A proline on a loop lies in the middle of the site considered here, on a putative two-component response regulator from Caldilinea. Helices and other loops surround it with a mixture of nonpolar and charged side chains. The binder is a helical miniprotein of 88 residues. All structures here are models, so every effect on binding is a prediction and not a measurement.

Target sequence, which may be one domain of the protein: MASPNKTVLILDADEATRDLYRRGLGQSFTVMTAATEQDAWRIIESAPIDGLVLEPESLEDEAWGFIVRLRALERYRNLPIILCSTLDARRRGAELGATAYLIKPVTPEMLNRTLHNALQAGASLTER

Starting binder: SSLRDDFIDVATKQGHEVAKRIARDPSPADRRPAAHVKRVYAELFPTDAEREAQIRRFVRFIRRLYGDEGAELFERFARALLDAIRAE

This is the structural model for those sequences.
């Protein structure tokens, strides 16, 4: 009867941010968190995810490469990716193929709403 | 601690990081804060007195770390945010 919650991975180096979003999104999503790219891959290899929330600064110069490698997997070619950053780099986010770009501070409510929209839009494959 | 208090702490740390970035690498976009940032800041500090106090606290912090030039750049960003909130 009940559908399982979608699984979202939060990749952010800041523990307080990961805890905030885990608690704020947990009633709507199954939330996994990672502080590093290595931890993110370990999680992805253990179970599929339905969406990614990424702070690009947490991966420094490697954020683009991480996204490219993730999307090279057939399962994740169209994975919704939401970038959350203190930097207004929406143009670069679009070039990286991000589904949405949010400028911090981002409330758990705002992130929850953005994830719902992105997961619906990703299922339809109608945005451009 | 409550979700609201934890968000306030996270948002304060994020404001600190923005101030550091503005002090090092300012941008013309810094003068036009995003709409949701205005809304969040207005919710966190519901009075002008609280908003002014936070601006002065961040400016003092930035001045201590990055000097007068960094503090002036951050203050221009913070004043644009406050002016936009007041225009509501």
């Amino acid at each position: 009867m009940a559908s399982p919650n979608k699984t979202v991975l939060i990749l952010d180096a800041d523990e307080a941010t990961r805890d905030l979003y885990r608690r704020g999104l947990g009633q709507s999503f199954t939330v996994m968190t990672a502080a590093t790219e290595q931890d993110a891959w370990r999680i992805i290899e253990s179970a599929p995810i339905d969406g990614l929330v990424l702070e690009p600064e947490s991966l420094e110069d490697e954020a683009w490469g991480f996204i490219v490698r993730l999307r090279a997997l057939e399962r994740y070619r169209n994975l919704p990716i939401i970038l959350c950053s203190t930097l207004d780099a929406r143009r670069r986010g679009a070039e990286l193929g991000a589904t949405a770009y949010l400028i911090k501070p981002v409330t758990p409510e705002m992130l929850n709403r953005t994830l719902h929209n992105a997961l619906q839009a990703g299922a339809s494959l109608t945005e451009r | 601690s409550s979700l609201r208090d934890d968000f306030i702490d996270v948002a304060t740390k994020q404001g600190h990081e923005v101030a550091k970035r503005i002090a090092r690498d300012p941008s013309p976009a810094d003068r036009r804060p995003a709409a949701h940032v205005k809304r969040v800041y207005a919710e966190l500090f519901p009075t002008d007195a609280e908003r002014e106090a936070q601006i002065r606290r961040f400016v003092r912090f930035i001045r201590r770390l990055y000097g007068d030039e960094g503090a002036e750049l951050f203050e221009r960003f913070a004043r644009a945010l406050l002016d936009a909130i007041r225009a509501e």

The proline is the target's P105, and the starting binder surrounds it with F7 and A11 from helix 1 and V37 and V40 from helix 2. Binder L3, F7 and V10 also lie against the target's L20, while D6 and K13 form salt bridges with the target's R23 and D14. Farther along helix 1, Q14, V18 and R21 meet the target loop carrying T86 and L87. Each trial mutates the current lead, which at first is this design.

## Trial 1: Q14N/A80S

The double mutation Q14N/A80S is predicted to be strongly affinity-enhancing. Binder position 14, in helix 1, touches the target's T86 and K104 as either glutamine or asparagine. Position 80, in helix 4, has no steady target contact before or after.

The new feature is a hydrogen bond from binder R21 to the target's T86. An amide shorter by one methylene may let helix 1 settle more closely against this loop, but the paired mutations cannot be credited separately. Both are carried forward in the current lead.

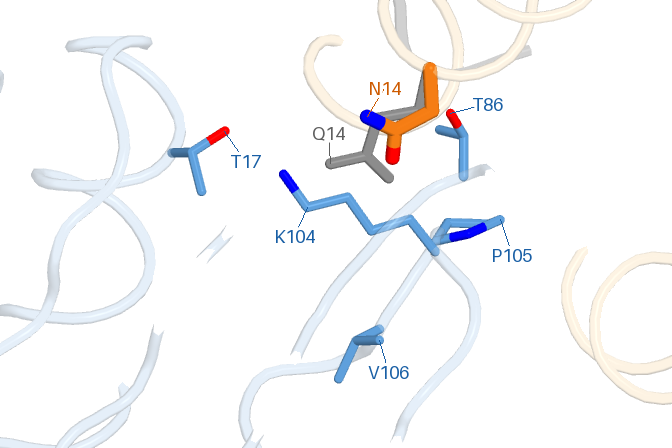
Q14N beside target T17, T86, K104, P105 and V106, with the old side chain in gray, the new one in orange and target residues in blue. Each close-up shows one of several predicted models, with close polar atoms joined by dashes; only those that persist from model to model count as bonds in the text.

## Trial 2: E75D

In the presence of E75D, predicted binding appears diminished. Neither acid at this position in binder helix 4 has a steady contact with the target. Elsewhere, binder N14 and Y41 come to touch the target's P105, while R21 loses its hydrogen bond to the target's T86. Aspartate suits a helix less well than glutamate, so a small shift of the fold may be responsible, although the local contacts offer no explanation. E75 stays.

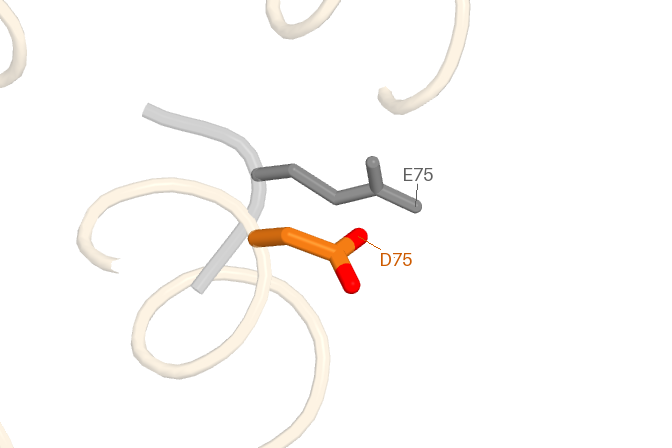
E75D, with the old binder laid onto the new pose and no target residue close enough to draw.

## Trial 3: S1W/A11M

Under S1W/A11M, the interface is expected to become much weaker. In the current lead, S1 at the binder's N-terminus only grazes the target's R23, and A11 in helix 1 rests against the target's P105. The variant cannot be placed reliably on the target, so its contacts are unknown. Methionine may overfill a space that suits a methyl group, but the terminal tryptophan could also be at fault. Neither is kept.

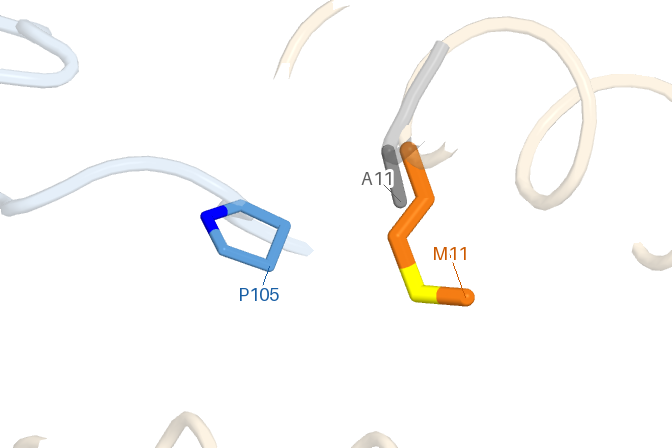
A11M beside the target's P105.

## Trial 4: R21E

With R21E in place, the binder is predicted to fall far short of the current lead. Arginine at this helix 1 position lies against the target's L87 and hydrogen-bonds to its T86. Glutamate keeps the L87 contact but loses the bond, and a new contact between binder Y41 and the target's P105 does not compensate. The site seems to prefer a long hydrogen-bond donor to a shorter acid. R21 is retained.

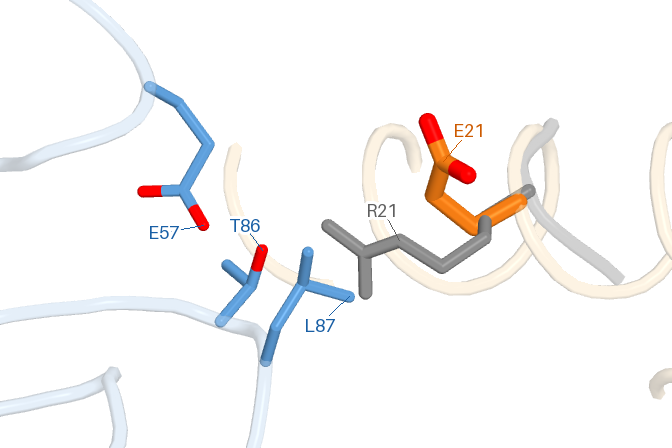
R21E among target E57, T86 and L87.

## Trial 5: E17W

The modelled interaction of the E17W variant loses a great deal of strength against the current lead. Binder E17, in helix 1, touches the target's T86 but also sits near the like charge of the target's E55. Tryptophan removes that apparent repulsion, yet finds no steady contact of its own. The fit against T86 may be worth more than relief from the neighboring charge, and the mutation is dropped.

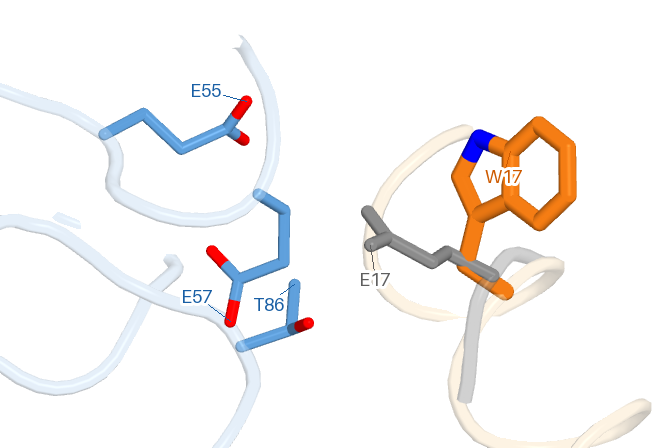
E17W near target E55, E57 and T86.

## Trial 6: R21S

Swapping in R21S is predicted to leave a much weaker binder. Serine makes no hydrogen bond to the target's T86 and only brushes its L87, although binder N14 gains contact with the target's P105. A hydroxyl can donate a hydrogen bond, but here it probably lacks the reach. Because a neutral residue also fares badly, the result with glutamate need not be a matter of negative charge alone. The current lead is unchanged.

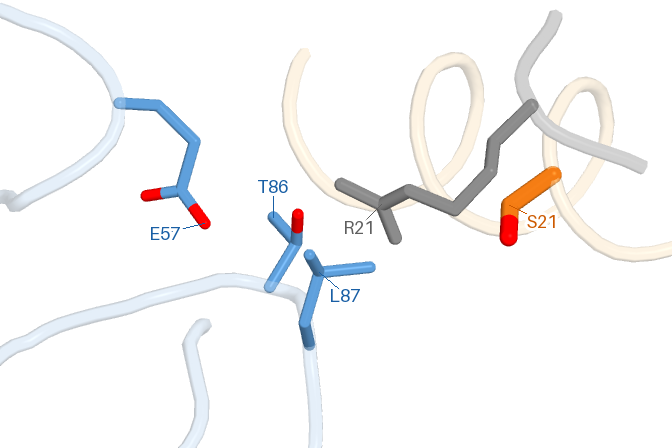
R21S among target E57, T86 and L87.

## Trial 7: V10S

V10S is computed to be strongly affinity-reducing. Valine in binder helix 1 covers the target's A16 and L20, and serine exchanges those contacts for a hydrogen bond to the target's T17. Binder S1 also gains a backbone hydrogen bond with the target's R23, D6 comes against the target's L20, and E17 is no longer close to the target's E55.

These apparent gains are not enough. The likely lesson is that a surface hydrogen bond, which must compete with water, is a poor substitute for covering a nonpolar patch. V10 stays.

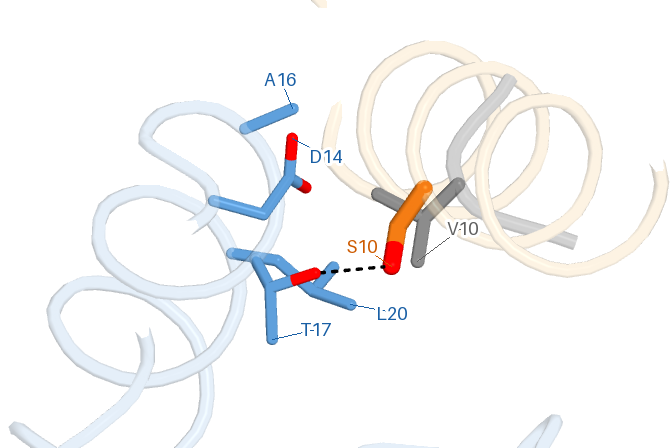
V10S beside target D14, A16, T17 and L20.

## Trial 8: L3W

In the presence of L3W, modelled binding appears reduced. Leucine near the start of binder helix 1 lies over the target's R23 and G24, whereas tryptophan leaves them for the target's P108. Binder N14 gains contact with the target's P105, and E17 moves clear of the target's E55. Glycine leaves a shallow spot on a helix, which leucine may fit more readily than a broad, rigid ring. The mutation is not kept.

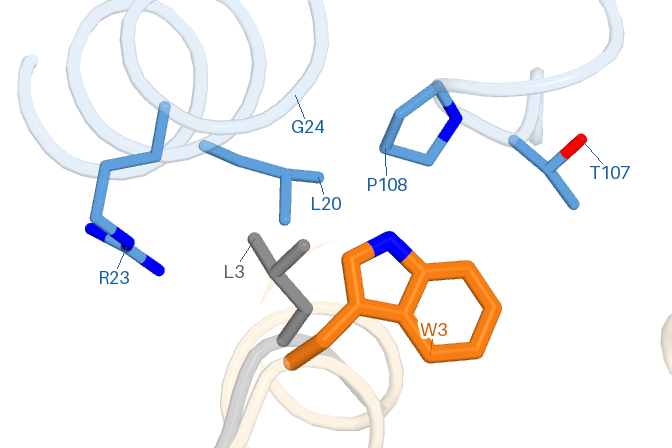
L3W among target L20, R23, G24, T107 and P108.

## Trial 9: H36W

Under H36W, the predicted interface becomes far weaker. In the current lead, H36 in binder helix 2 hydrogen-bonds to the backbone of the target's P105 and touches its M110. Tryptophan lies against P105 but gives up both original interactions. It too has a ring NH, so the loss probably reflects geometry, with the smaller imidazole better able to present its polar edge to the backbone. H36 is retained.

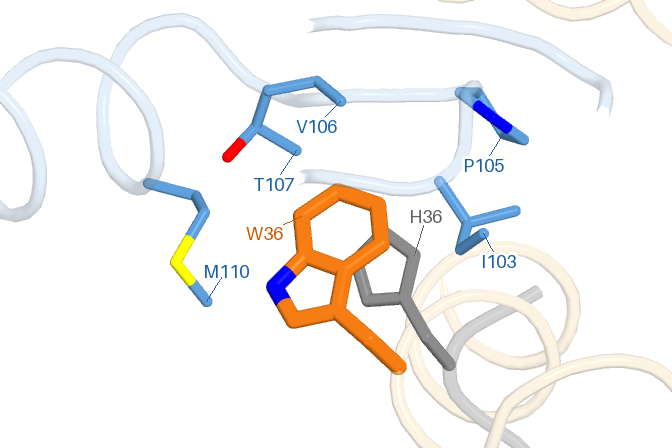
H36W beside target I103, P105, V106, T107 and M110.

## Trial 10: L3F/V18I

With L3F/V18I in place, the binder is expected to underperform the current lead. Both positions are in helix 1. Phenylalanine keeps the leucine's contacts with the target's R23 and G24 and extends to its L20 and P108. Isoleucine touches the target's T86 just as valine does, and binder N14 picks up the target's P105.

The wider contact does not explain the decline. The result agrees with L3W in giving no support to an aromatic at position 3, but V18I could equally carry the cost. Both are set aside.

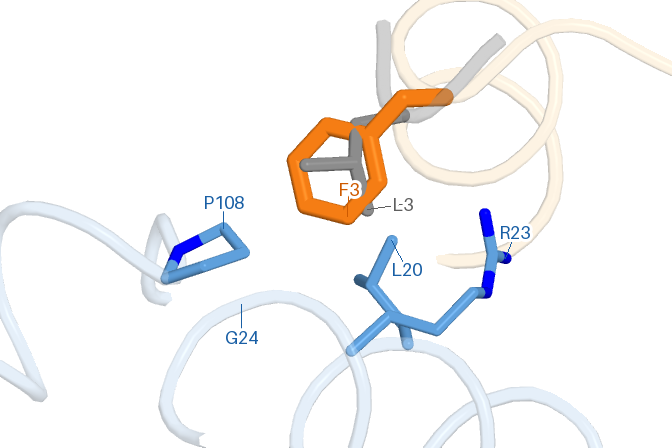
L3F among target L20, R23, G24 and P108.

## Trial 11: R21F/V40I

The interaction made by the R21F/V40I variant is predicted to be far weaker than that of the current lead. Isoleucine in binder helix 2 reaches the target's P105 and T107, where valine only skims P105, and binder N14 also meets the proline. Phenylalanine at position 21 keeps the target's L87 but cannot hydrogen-bond to its T86, and binder V18 loses touch with that threonine.

Loss of the T86 bond is common to R21E, R21S and this variant, making it a plausible cause. The effect of V40I alone remains unknown, and neither mutation is kept.

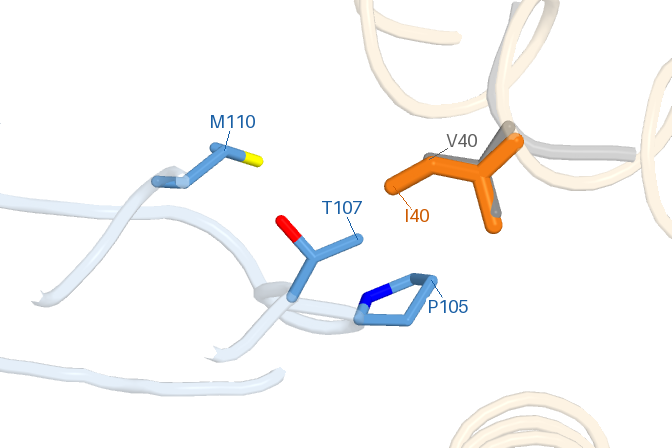
V40I beside target P105, T107 and M110.

## Trial 12: V10W/H36I

Swapping in V10W/H36I leaves a much poorer binder in the prediction. No dependable pose emerges. The mutations replace the valine covering the target's A16 and L20 and the histidine bonded to the backbone of its P105. Tryptophan may be too bulky for the first site, and an isoleucine side chain cannot form the bond at the second. Either could account for the result, and the current lead stands.

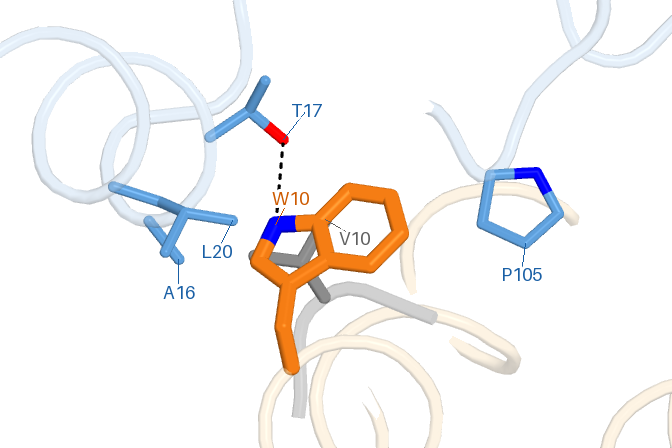
V10W near target A16, T17, L20 and P105.

## Trial 13: E17R

The prediction classes E17R as affinity-reducing. Arginine replaces the binder's like-charge approach to the target's E55 with salt bridges to the target's E55 and E57. However, it also comes near the target's positive K104 and gives up contact with T86.

Both tryptophan and arginine lose that T86 contact, which suggests that it matters. The salt bridges may be why arginine costs less than tryptophan. E17 stays.

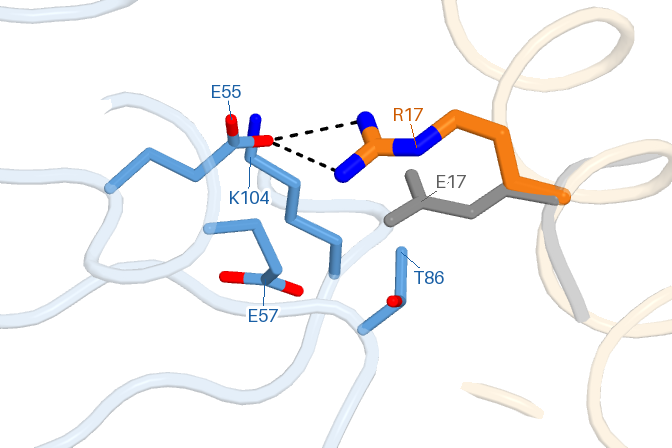
E17R among target E55, E57, T86 and K104.

## Trial 14: F58N

In the presence of F58N, predicted binding appears greatly enhanced. Position 58 is in binder helix 3 and has no steady target contact with either side chain. The changes occur elsewhere, as binder N14 meets the target's P105 and binder P33 meets the target's D88.

Replacing a large aromatic with a small amide may alter how the binder's helices sit together. The contacts do not establish this, and the N14 contact also appears in several less favorable variants. F58N joins Q14N/A80S in the current lead.

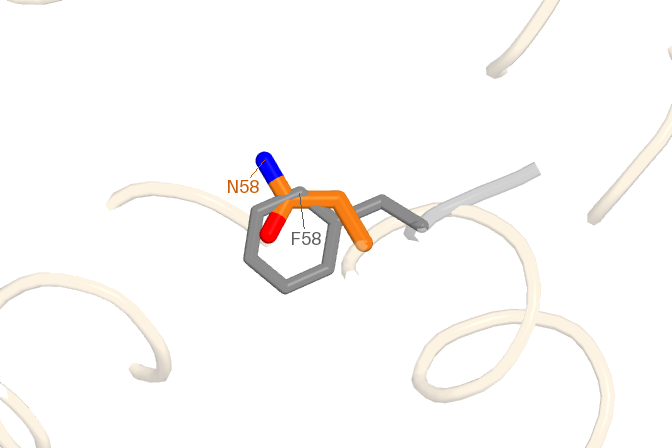
F58N, with no target residue close enough to draw.

## Trial 15: K13N/R32H

Under K13N/R32H, the interface is predicted to weaken sharply. In the current lead, K13 in helix 1 forms a salt bridge with the target's D14. R32 in helix 2 forms another with the target's D88, despite lying near the target's R90. Asparagine only grazes D14, and histidine has no steady contact.

Binder R21 and P33 also lose their packing against the target's T86 and D88, respectively. New contacts from binder H36 to the target's M110, and from V37 to its I103 and P105, do not make up the difference. The lost charge pairs are the likely cause, though their shares cannot be separated. Both basic residues stay.

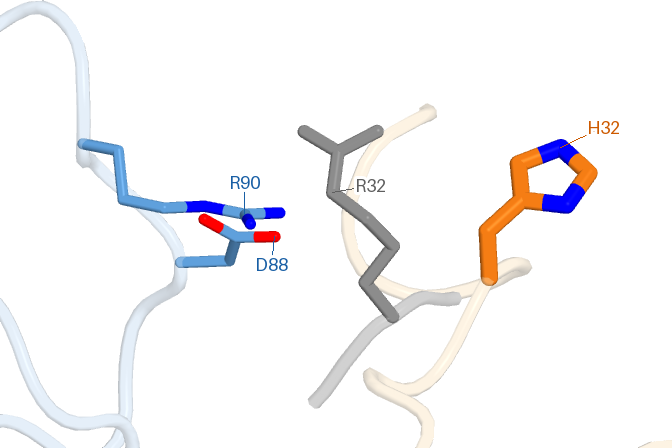
R32H near target D88 and R90.

## Trial 16: D83A

With D83A in place, the binder is computed to trail the current lead by a wide margin. This helix 4 position has no steady target contact in either form, yet the contacts of helix 2 change. Binder R32 loses its salt bridge to the target's D88 and its proximity to R90, and P33 also leaves D88. Binder H36 and V37 gain the target's M110 and P105, respectively.

The shift resembles that in the preceding trial and again points to the value of engaging D88. How the distant aspartate supports this is unclear. D83 is retained.

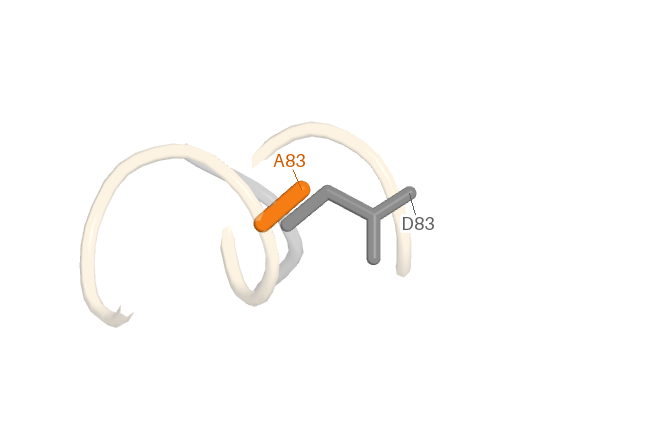
D83A, with the old binder laid onto the new pose and no target residue close enough to draw.

## Trial 17: H16Y

The modelled interaction of the H16Y variant gains strength over the current lead. Position 16 is in binder helix 1, but neither ring makes a steady contact with the target. The only contact change is that binder R21 stops packing against the target's T86, while still hydrogen-bonding to it. The contacts do not explain the gain, which may arise within the binder itself. H16Y is carried forward.

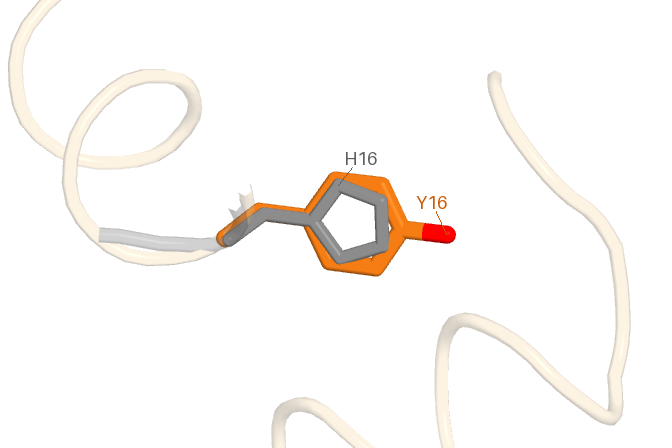
H16Y, with no target residue close enough to draw.

## What the target favors

The best design overall carries Q14N/H16Y/F58N/A80S. It is predicted to bind far better than the starting design, and its interface is modelled with confidence.

Final binder: SSLRDDFIDVATKNGYEVAKRIARDPSPADRRPAAHVKRVYAELFPTDAEREAQIRRNVRFIRRLYGDEGAELFERFARSLLDAIRAE

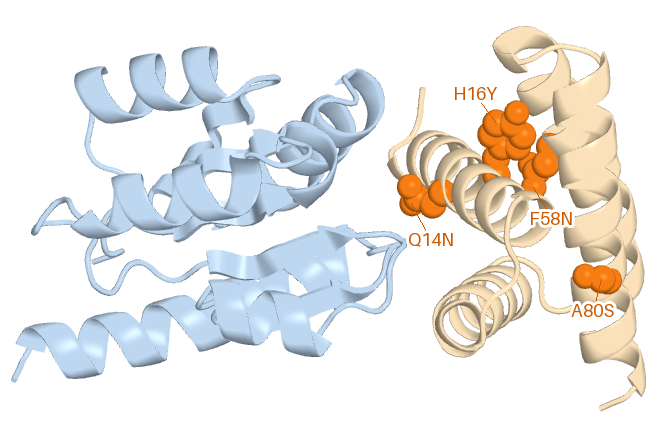
The final complex, with the target in pale blue, the binder in pale orange and the side chains that differ from the start as orange spheres.

The predictions favor a fitted nonpolar center. Binder F7, A11 and V40 gather around the target's P105, V10 covers the target's A16 and L20, and L3 lies over its R23 and G24. Compact aliphatic side chains appear to suit positions 3, 10 and 11, although the evidence at 11 comes from a double mutation and F7 is untested.

Around this center, they favor polar side chains with suitable reach. Binder R21 hydrogen-bonds to the target's T86, H36 to the backbone of its I103 and P105, and N14 fits against its T86, K104 and P105. Glutamate remains preferred to the alternatives tried at binder position 17. Binder D6 and K13 pair with the target's R23 and D14, while R32 and P33 lie against its D88, though R32 no longer forms a salt bridge in the final model.

The predictions argue against adding aromatic bulk at the interface, making position 10 polar, or giving up the hydrogen bonds of R21 and H36. They also discourage treating distant positions as free to change, since they favor N58 and Y16 and the retention of E75 and D83, none of which steadily touches the target.